# Nanobody mutations at a helical patch of peroxiredoxin

The surface covered by this nanobody lay mostly on two helices of a peroxiredoxin. One offered small alanine and serine side chains beside an isoleucine, and the other a glycine flanked by leucines and charged residues. Nearby loops and the N-terminus formed the rim.

Target sequence: MAKVAIVCNGAEPSNVFPPLILGASAIACGDEVILFYTPGGAPALVKGKLEEMRGKKGLPDPVELYEGIVKLGGRIYVCELALEAKELRKEDFREGVEIIGATTFMGKIKDVTVTFSF

Starting nanobody: QVQLVESGGGVVQPGRSLRLSCAASGFTFRVVQIGWYRQAPGKQRELVARILIESGEINYADSVKGRFTISRDNSKNTMYLQMNSLKPEDTAVYYCAATAVDRFFHVKFYWGQGTQVTVSS

Modelled complex:
Amino acid sequence: MAKVAIVCNGAEPSNVFPPLILGASAIACGDEVILFYTPGGAPALVKGKLEEMRGKKGLPDPVELYEGIVKLGGRIYVCELALEAKELRKEDFREGVEIIGATTFMGKIKDVTVTFSF
Amino acid sequence: QVQLVESGGGVVQPGRSLRLSCAASGFTFRVVQIGWYRQAPGKQRELVARILIESGEINYADSVKGRFTISRDNSKNTMYLQMNSLKPEDTAVYYCAATAVDRFFHVKFYWGQGTQVTVSS
Repeated sequence: MAKVAIVCNGAEPSNVFPPLILGASAIACGDEVILFYTPGGAPALVKGKLEEMRGKKGLPDPVELYEGIVKLGGRIYVCELALEAKELRKEDFREGVEIIGATTFMGKIKDVTVTFSF
Repeated sequence: QVQLVESGGGVVQPGRSLRLSCAASGFTFRVVQIGWYRQAPGKQRELVARILIESGEINYADSVKGRFTISRDNSKNTMYLQMNSLKPEDTAVYYCAATAVDRFFHVKFYWGQGTQVTVSS
């Protein structure tokens, strides 16, 4: 069982789909997964935003992937800097998001064996 | 149509046992893992136990290790969770879950409606 950390730096479809697809695939392989959204990525997790990206030809449903990752034990973090940088509040984010700082994130990934950044 | 149907939940006293069942039907995709998850009021859903189909590897949450046993009967398309030495902190809704890969190679997650387990005097 590997532990995978994925840093998510943007909110465009090209930033949003790979973390969700690889995160879901890691869970399917029996691995643990952590997704960490920087201020650049945080807007993708605002309520309603993933829903706007549904139905793209050839791509899976990002809402289904997100919910499956959370329900199957994946951890979804948003960097606390995003709150001021993007003028967001904890309650603006979809269910399952936890707000943490970068130093806390670095502490949580000490045992990670695979990392990606998008 | 994929269906996962849990049964076997109920109210029991501490120290007693329950056996949960999950009947699976309608899968035309390649199932890659099956398992049990639980959610207590006000808490996040957590893994209880899972089986990786191809390797047969089984994983348990630390809180249930040694007390719970996951198993399956392929002839009945049924998965089980034997829960021994139940404690009040095991009180939760228990969900059967499956992960599959569809014909377009997309990962799909399936779960049932849940069955309540309450451990109290």

All structures and effects on binding were computed, with nothing measured in the lab. Numbering is sequential along each chain, not an antibody scheme, and residues belong to the nanobody unless labelled as the target's. Each variant was built on, and compared with, the working design, meaning the best one up to that point.

## CDR3 across the helices

Combining p.Ala97Leu, p.His106Asp and p.Phe109Val in CDR3 was predicted to diminish binding. Ala97 had made no steady contact, His106 had rested on target Leu59 and Pro60, and Phe109 had spanned both helices at target Ala24, Ile27, Gly68 and Leu72. Valine may have been too short to bridge them, but the variant had no reliable pose and no mutation could be singled out.

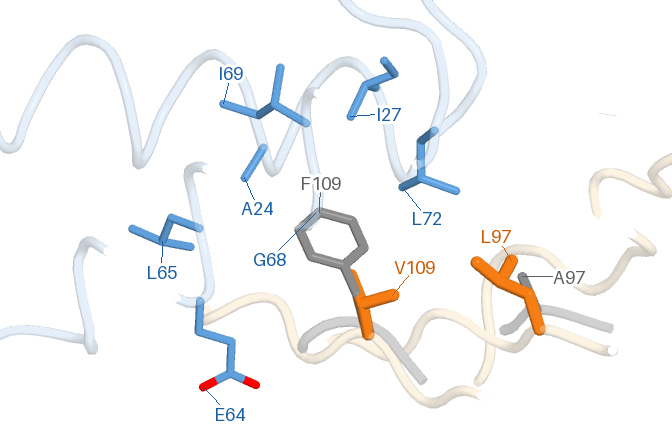
Mutations p.Phe109Val and p.Ala97Leu are shown with target Ala24, Ile27, Gly68 and Leu72, with old side chains gray, new ones orange and target residues blue. In every panel, a dashed line is a polar contact in that particular model; the text goes by what most predictions agree on, which may be fewer bonds.

With p.Lys108His in CDR3, predicted binding stayed about the same. Lys108 had formed a salt bridge with target Glu64, whereas histidine found no steady partner. The bridge apparently added little, as often happens when water competes for charged groups. Lysine stayed.

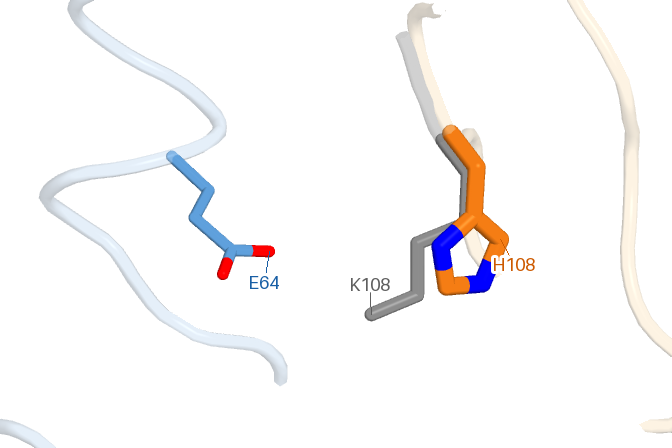
Mutation p.Lys108His is shown with target Glu64.

The set p.Arg50Tyr, p.Thr99Pro and p.Phe109Thr was expected to hurt. Arg50 in CDR2 had grazed target Met1 and Gly30, Thr99 in CDR3 had leaned on target Ala28, and Phe109 had supplied a broad nonpolar face that threonine lacks. The complex could not be modelled confidently, leaving the cause open.

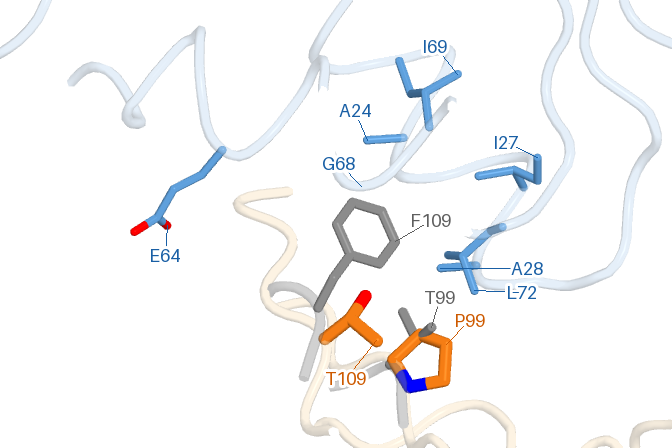
Mutations p.Phe109Thr and p.Thr99Pro appear with target Ala24, Ala28 and Leu72.

On its own, p.Thr99Pro was predicted to boost binding greatly, and it entered the working design. Proline sat against target Ala28 just as threonine had, but in CDR1, Val32 gained contact with target Cys29 and Gln33 gained a hydrogen bond to the backbone of target Ala28. Proline restricts backbone rotation, so it may have shaped CDR3 in a way that seated CDR1 better. Its companions in the previous variant had evidently masked this benefit.

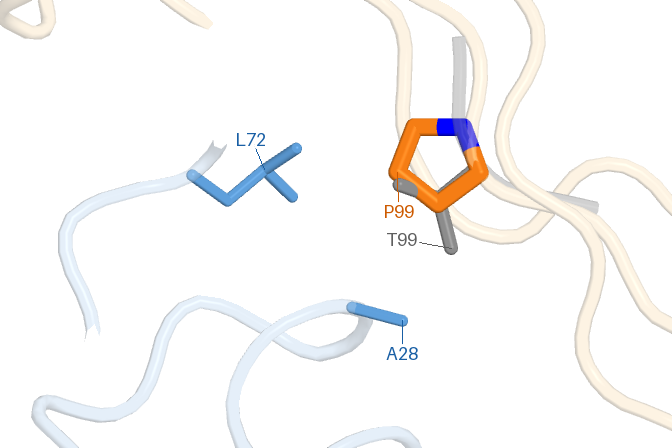
Mutation p.Thr99Pro is drawn with target Ala28 and Leu72.

## The loops around target Ala28 and the rim

The CDR1 mutation p.Val32Leu was expected to help and was carried forward. Valine had touched target Ala28 and Cys29, while leucine kept only the alanine, and Leu52 also left target Cys29. Gln33, however, now hydrogen-bonded to the backbone of target Ile27 as well as Ala28. The longer side chain may have positioned its neighbor more favorably.

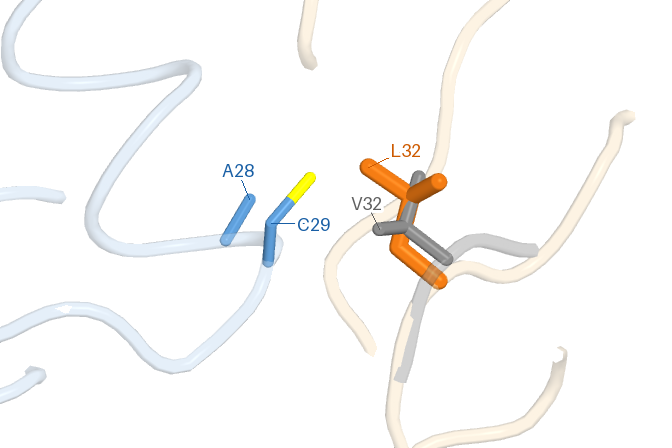
Mutation p.Val32Leu appears beside target Ala28 and Cys29.

Together, p.Gln33Asn, p.Glu57Leu and p.Phe109Tyr were predicted to diminish binding sharply. No dependable pose emerged. Glu57 in CDR2 had only brushed target Met1, but the other sites were more engaged. Asparagine might have fallen short of the target backbone, or tyrosine might have pushed a hydroxyl into a nonpolar patch.

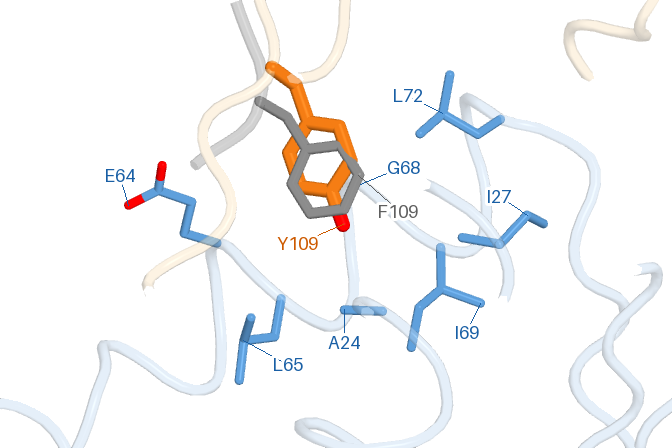
Mutation p.Phe109Tyr is shown among target Ala24, Ile27, Gly68 and Leu72.

Back in CDR3, p.Pro99Asn was expected to hurt. Asparagine still met target Ala28, and packing even appeared between Gln33 and that alanine and between Lys108 and target Glu64. The contacts did not explain the decline, though it fitted a role for proline's rigidity.

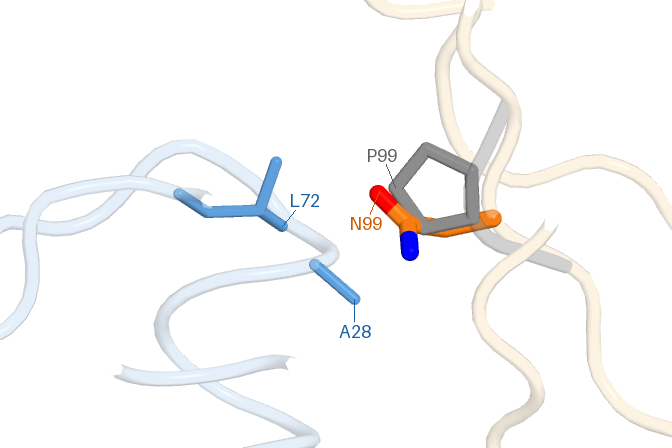
Mutation p.Pro99Asn is drawn with target Ala28 and Leu72.

Little change in binding was predicted for p.His106Ile, which was not adopted. Isoleucine kept histidine's contact with target Pro60 and lost the one with target Leu59, suggesting that the latter was dispensable.

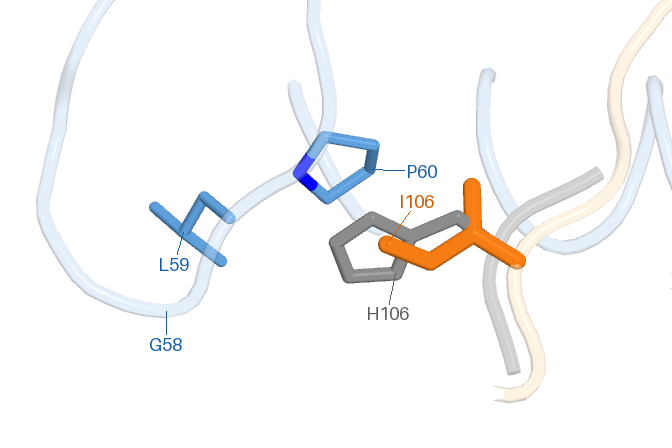
Mutation p.His106Ile appears with target Gly58, Leu59 and Pro60.

A variant carrying p.Leu32Arg, p.Leu52Ile and p.Lys108Asp was expected to hurt badly. Leu32 had lain against target Ala28, Leu52 in CDR2 against target Met1, and Lys108 had paired with target Glu64. A bulky charge beside the alanine or an acid facing the glutamate could have been costly, but there was no trustworthy pose to check.

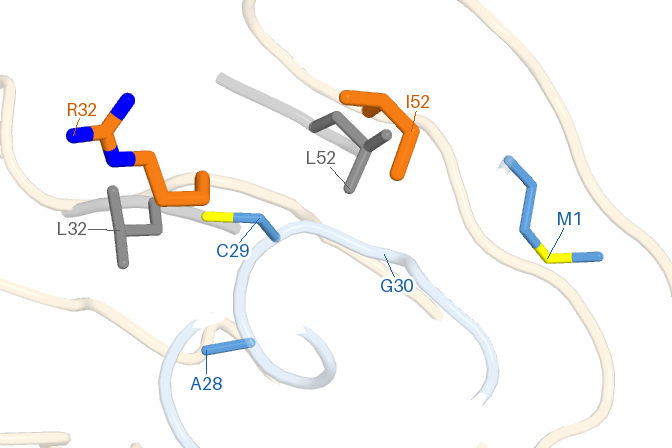
Mutations p.Leu32Arg and p.Leu52Ile are shown with target Met1, Ala28, Cys29 and Gly30.

Removing a side chain through p.Lys108Gly left predicted binding essentially unchanged. Glycine lost the salt bridge to target Glu64 and made no lasting contact, again implying that the charge pair was optional. The working design kept lysine.

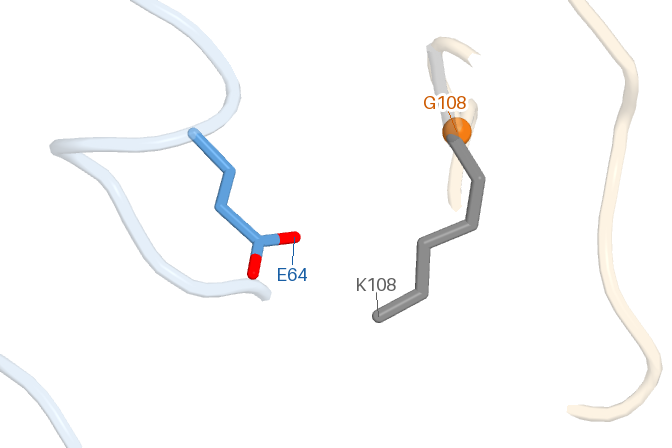
Mutation p.Lys108Gly is drawn with target Glu64.

In CDR1, p.Gln33Tyr was predicted to diminish binding severely. Glutamine's slender amide had hydrogen-bonded to the backbone of target Ile27 and Ala28, and the tyrosine variant could not be placed with confidence. A rigid ring probably could not fit that space and reproduce those bonds.

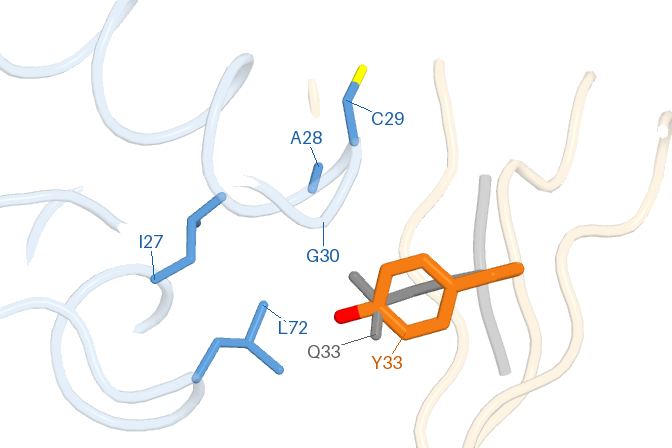
Mutation p.Gln33Tyr appears with target Ile27, Ala28, Cys29 and Gly30.

The single mutation p.Phe109Met was expected to hurt a great deal. Methionine retained target Ala24, Gly68 and Leu72 but missed target Ile27. Meanwhile Pro99 picked up target Leu72, and His106 lost target Leu59. Hydrophobicity alone seemed insufficient: a helical glycine leaves a shallow hollow that a flat ring may fill better than a flexible chain.

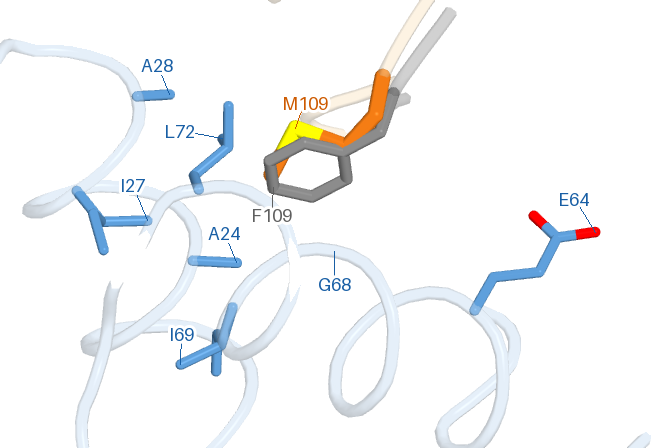
Mutation p.Phe109Met is shown among target Ala24, Ile27, Gly68 and Leu72.

In CDR2, p.Leu52Tyr was predicted to diminish binding strongly. Leucine had contacted target Met1, whereas tyrosine lay against target Cys29 and Gly30. The ring may have been too bulky for the end of the helix, although the contacts alone did not account for so large a loss.

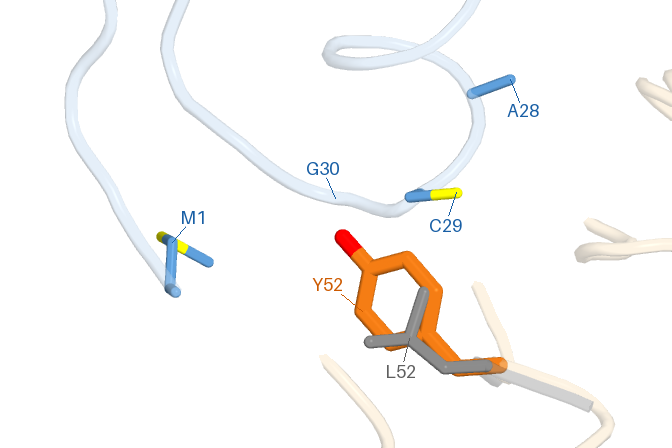
Mutation p.Leu52Tyr is drawn with target Met1, Cys29 and Gly30.

## The CDR3 and CDR2 edges

Made together, p.Phe105Asp, p.His106Ile and p.Lys108His were predicted to boost binding, and all three joined the working design. Phe105 had lacked a steady partner, while Asp105 lightly touched target Ser25. Ile106 rested on target Pro60, His108 replaced the salt bridge to target Glu64 with a hydrogen bond, and Val107 gained target Ala28. The mutations at 106 and 108 had each been neutral alone. Swapping an apparently exposed ring for a polar group may therefore have mattered, but Asp105 was never tested separately, and the gain could have required the combination.

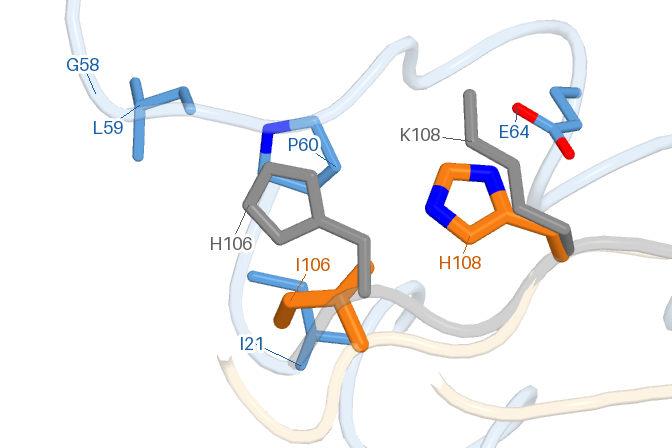
Mutations p.His106Ile and p.Lys108His appear with target Leu59, Pro60 and Glu64.

The charge reversal p.Glu57Arg was expected neither to help nor to hurt appreciably, and it was left out. Both side chains merely skimmed target Met1, so this position was probably too peripheral for charge to matter.

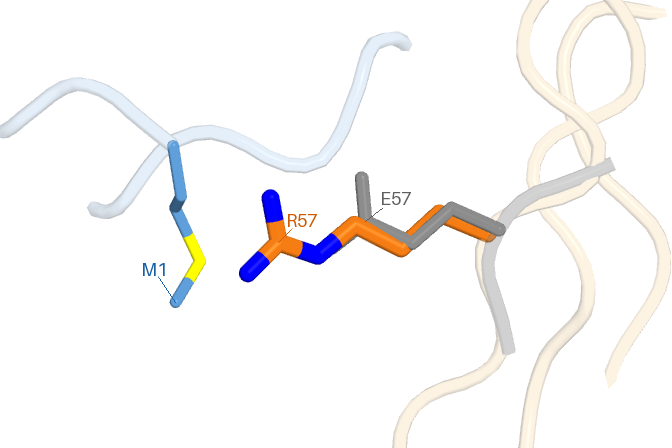
Mutation p.Glu57Arg is shown with target Met1.

## The helical face and its flanks

Introducing p.Phe109Gln was predicted to diminish binding. In the working design, Phe109 now covered target Ala24, Ile27, Leu65, Gly68 and Leu72, with a backbone hydrogen bond to target Glu64. Glutamine kept only target Gly68 and Leu72, hydrogen-bonding to the glycine's backbone. Pro99 gained target Leu72, while framework Arg45 lost its packing against target Lys71. The new polar bond apparently could not repay the lost reach across the helices.

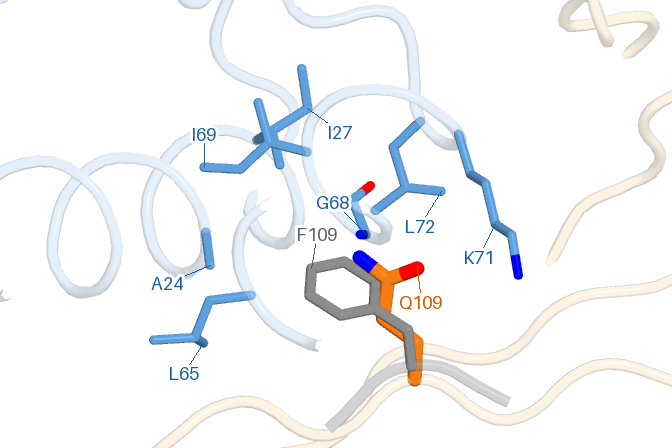
Mutation p.Phe109Gln is drawn with target Ala24, Ile27, Gly68 and Leu72.

The combination of p.Arg50Leu, p.Glu57Leu and p.Phe109Met was expected to hurt heavily. Arg50 had by now settled against target Gly30 and hydrogen-bonded to its backbone, but Leu50 only grazed target Met1, and Leu57 had no stable contact. Met109 held just target Gly68 and Leu72. His108 lost its bond to target Glu64, though Asn59 gained target Met1. Methionine at 109 had been costly alone, making it a likely contributor.

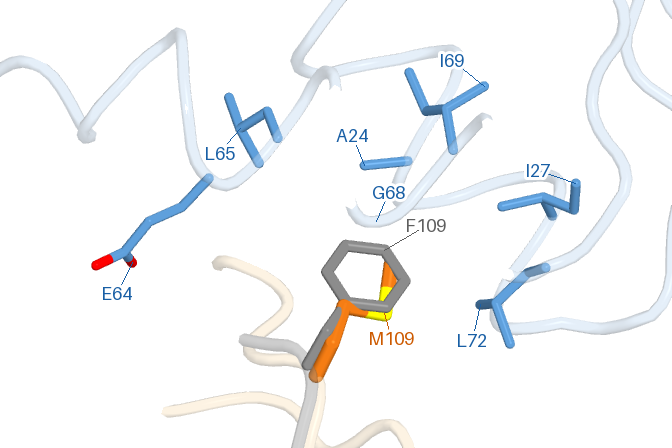
Mutation p.Phe109Met appears with target Ala24, Glu64, Gly68 and Leu72.

Binding was predicted to diminish steeply with p.Leu32Phe, p.Asp105Tyr and p.Phe109Ile. The nanobody shifted on the target: position 32 moved from target Ala28 to Cys29, position 105 from target Ser25 to Ile21, and Ile109 reached only target Lys71 and Leu72. Framework Tyr37 and Arg45 lost target Leu72 and Lys71, respectively. New contacts, including a hydrogen bond from Glu57 to the backbone of target Met1, seemingly did not compensate, and the shift could not be assigned to one mutation.

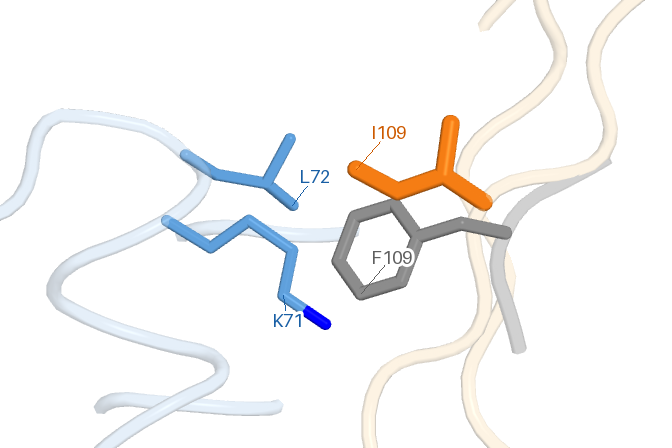
Mutation p.Phe109Ile is shown with target Lys71 and Leu72, with the old binder laid onto the new pose.

Jointly, p.Leu32Asp, p.Arg50Met and p.Val107Asn were expected to hurt greatly. Leu32 had covered target Ala28, Val107 had covered target Ala24, Ser25 and Ala28, and Arg50 had bonded to the backbone of target Gly30. Polar groups plausibly suited the alanine-rich face poorly, and methionine lacks arginine's hydrogen-bond donors, but no credible pose was available to confirm either idea.

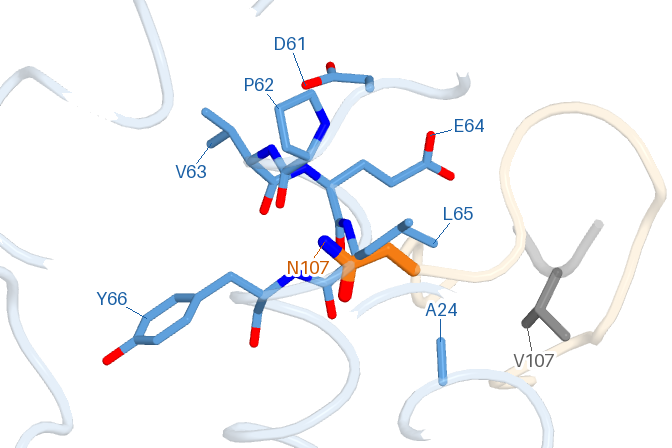
Mutation p.Val107Asn is drawn with target Ala24, Glu64 and Leu65, with the variant laid onto the earlier design's pose.

## What this surface wanted from a binder

The best design carried p.Val32Leu, p.Thr99Pro, p.Phe105Asp, p.His106Ile and p.Lys108His. It was predicted to bind far better than the start, with a confidently modelled interface.

Final nanobody: QVQLVESGGGVVQPGRSLRLSCAASGFTFRVLQIGWYRQAPGKQRELVARILIESGEINYADSVKGRFTISRDNSKNTMYLQMNSLKPEDTAVYYCAAPAVDRFDIVHFYWGQGTQVTVSS

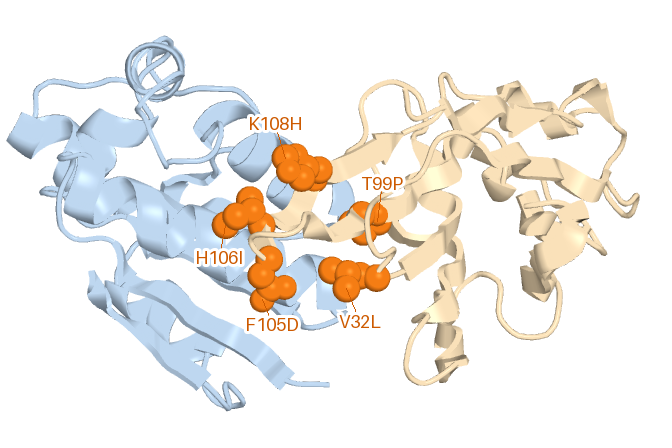
The whole final complex is shown with the target pale blue, the nanobody pale orange and side chains that differ from the start as orange spheres.

The predictions favored a nonpolar center, with Phe109 bridging the helices and Leu32, Pro99 and Val107 gathered around target Ala28. Beside it, Gln33 and Arg50 supplied hydrogen bonds to the target backbone, Leu52 fitted against target Gly30, and framework Tyr37, Arg45 and Trp111 covered the patch at target Lys71 and Leu72. Positions 57, 106 and 108 were more tolerant, with Asp105, Ile106 and His108 favored as a group and no need for a salt bridge to target Glu64.

The predictions argued against tyrosine at 33 or 52, against giving up Pro99 and, less certainly, against charge at 32 or a polar group at 107. Most consistently, they favored keeping phenylalanine at 109, since every variant that replaced it was expected to bind less well.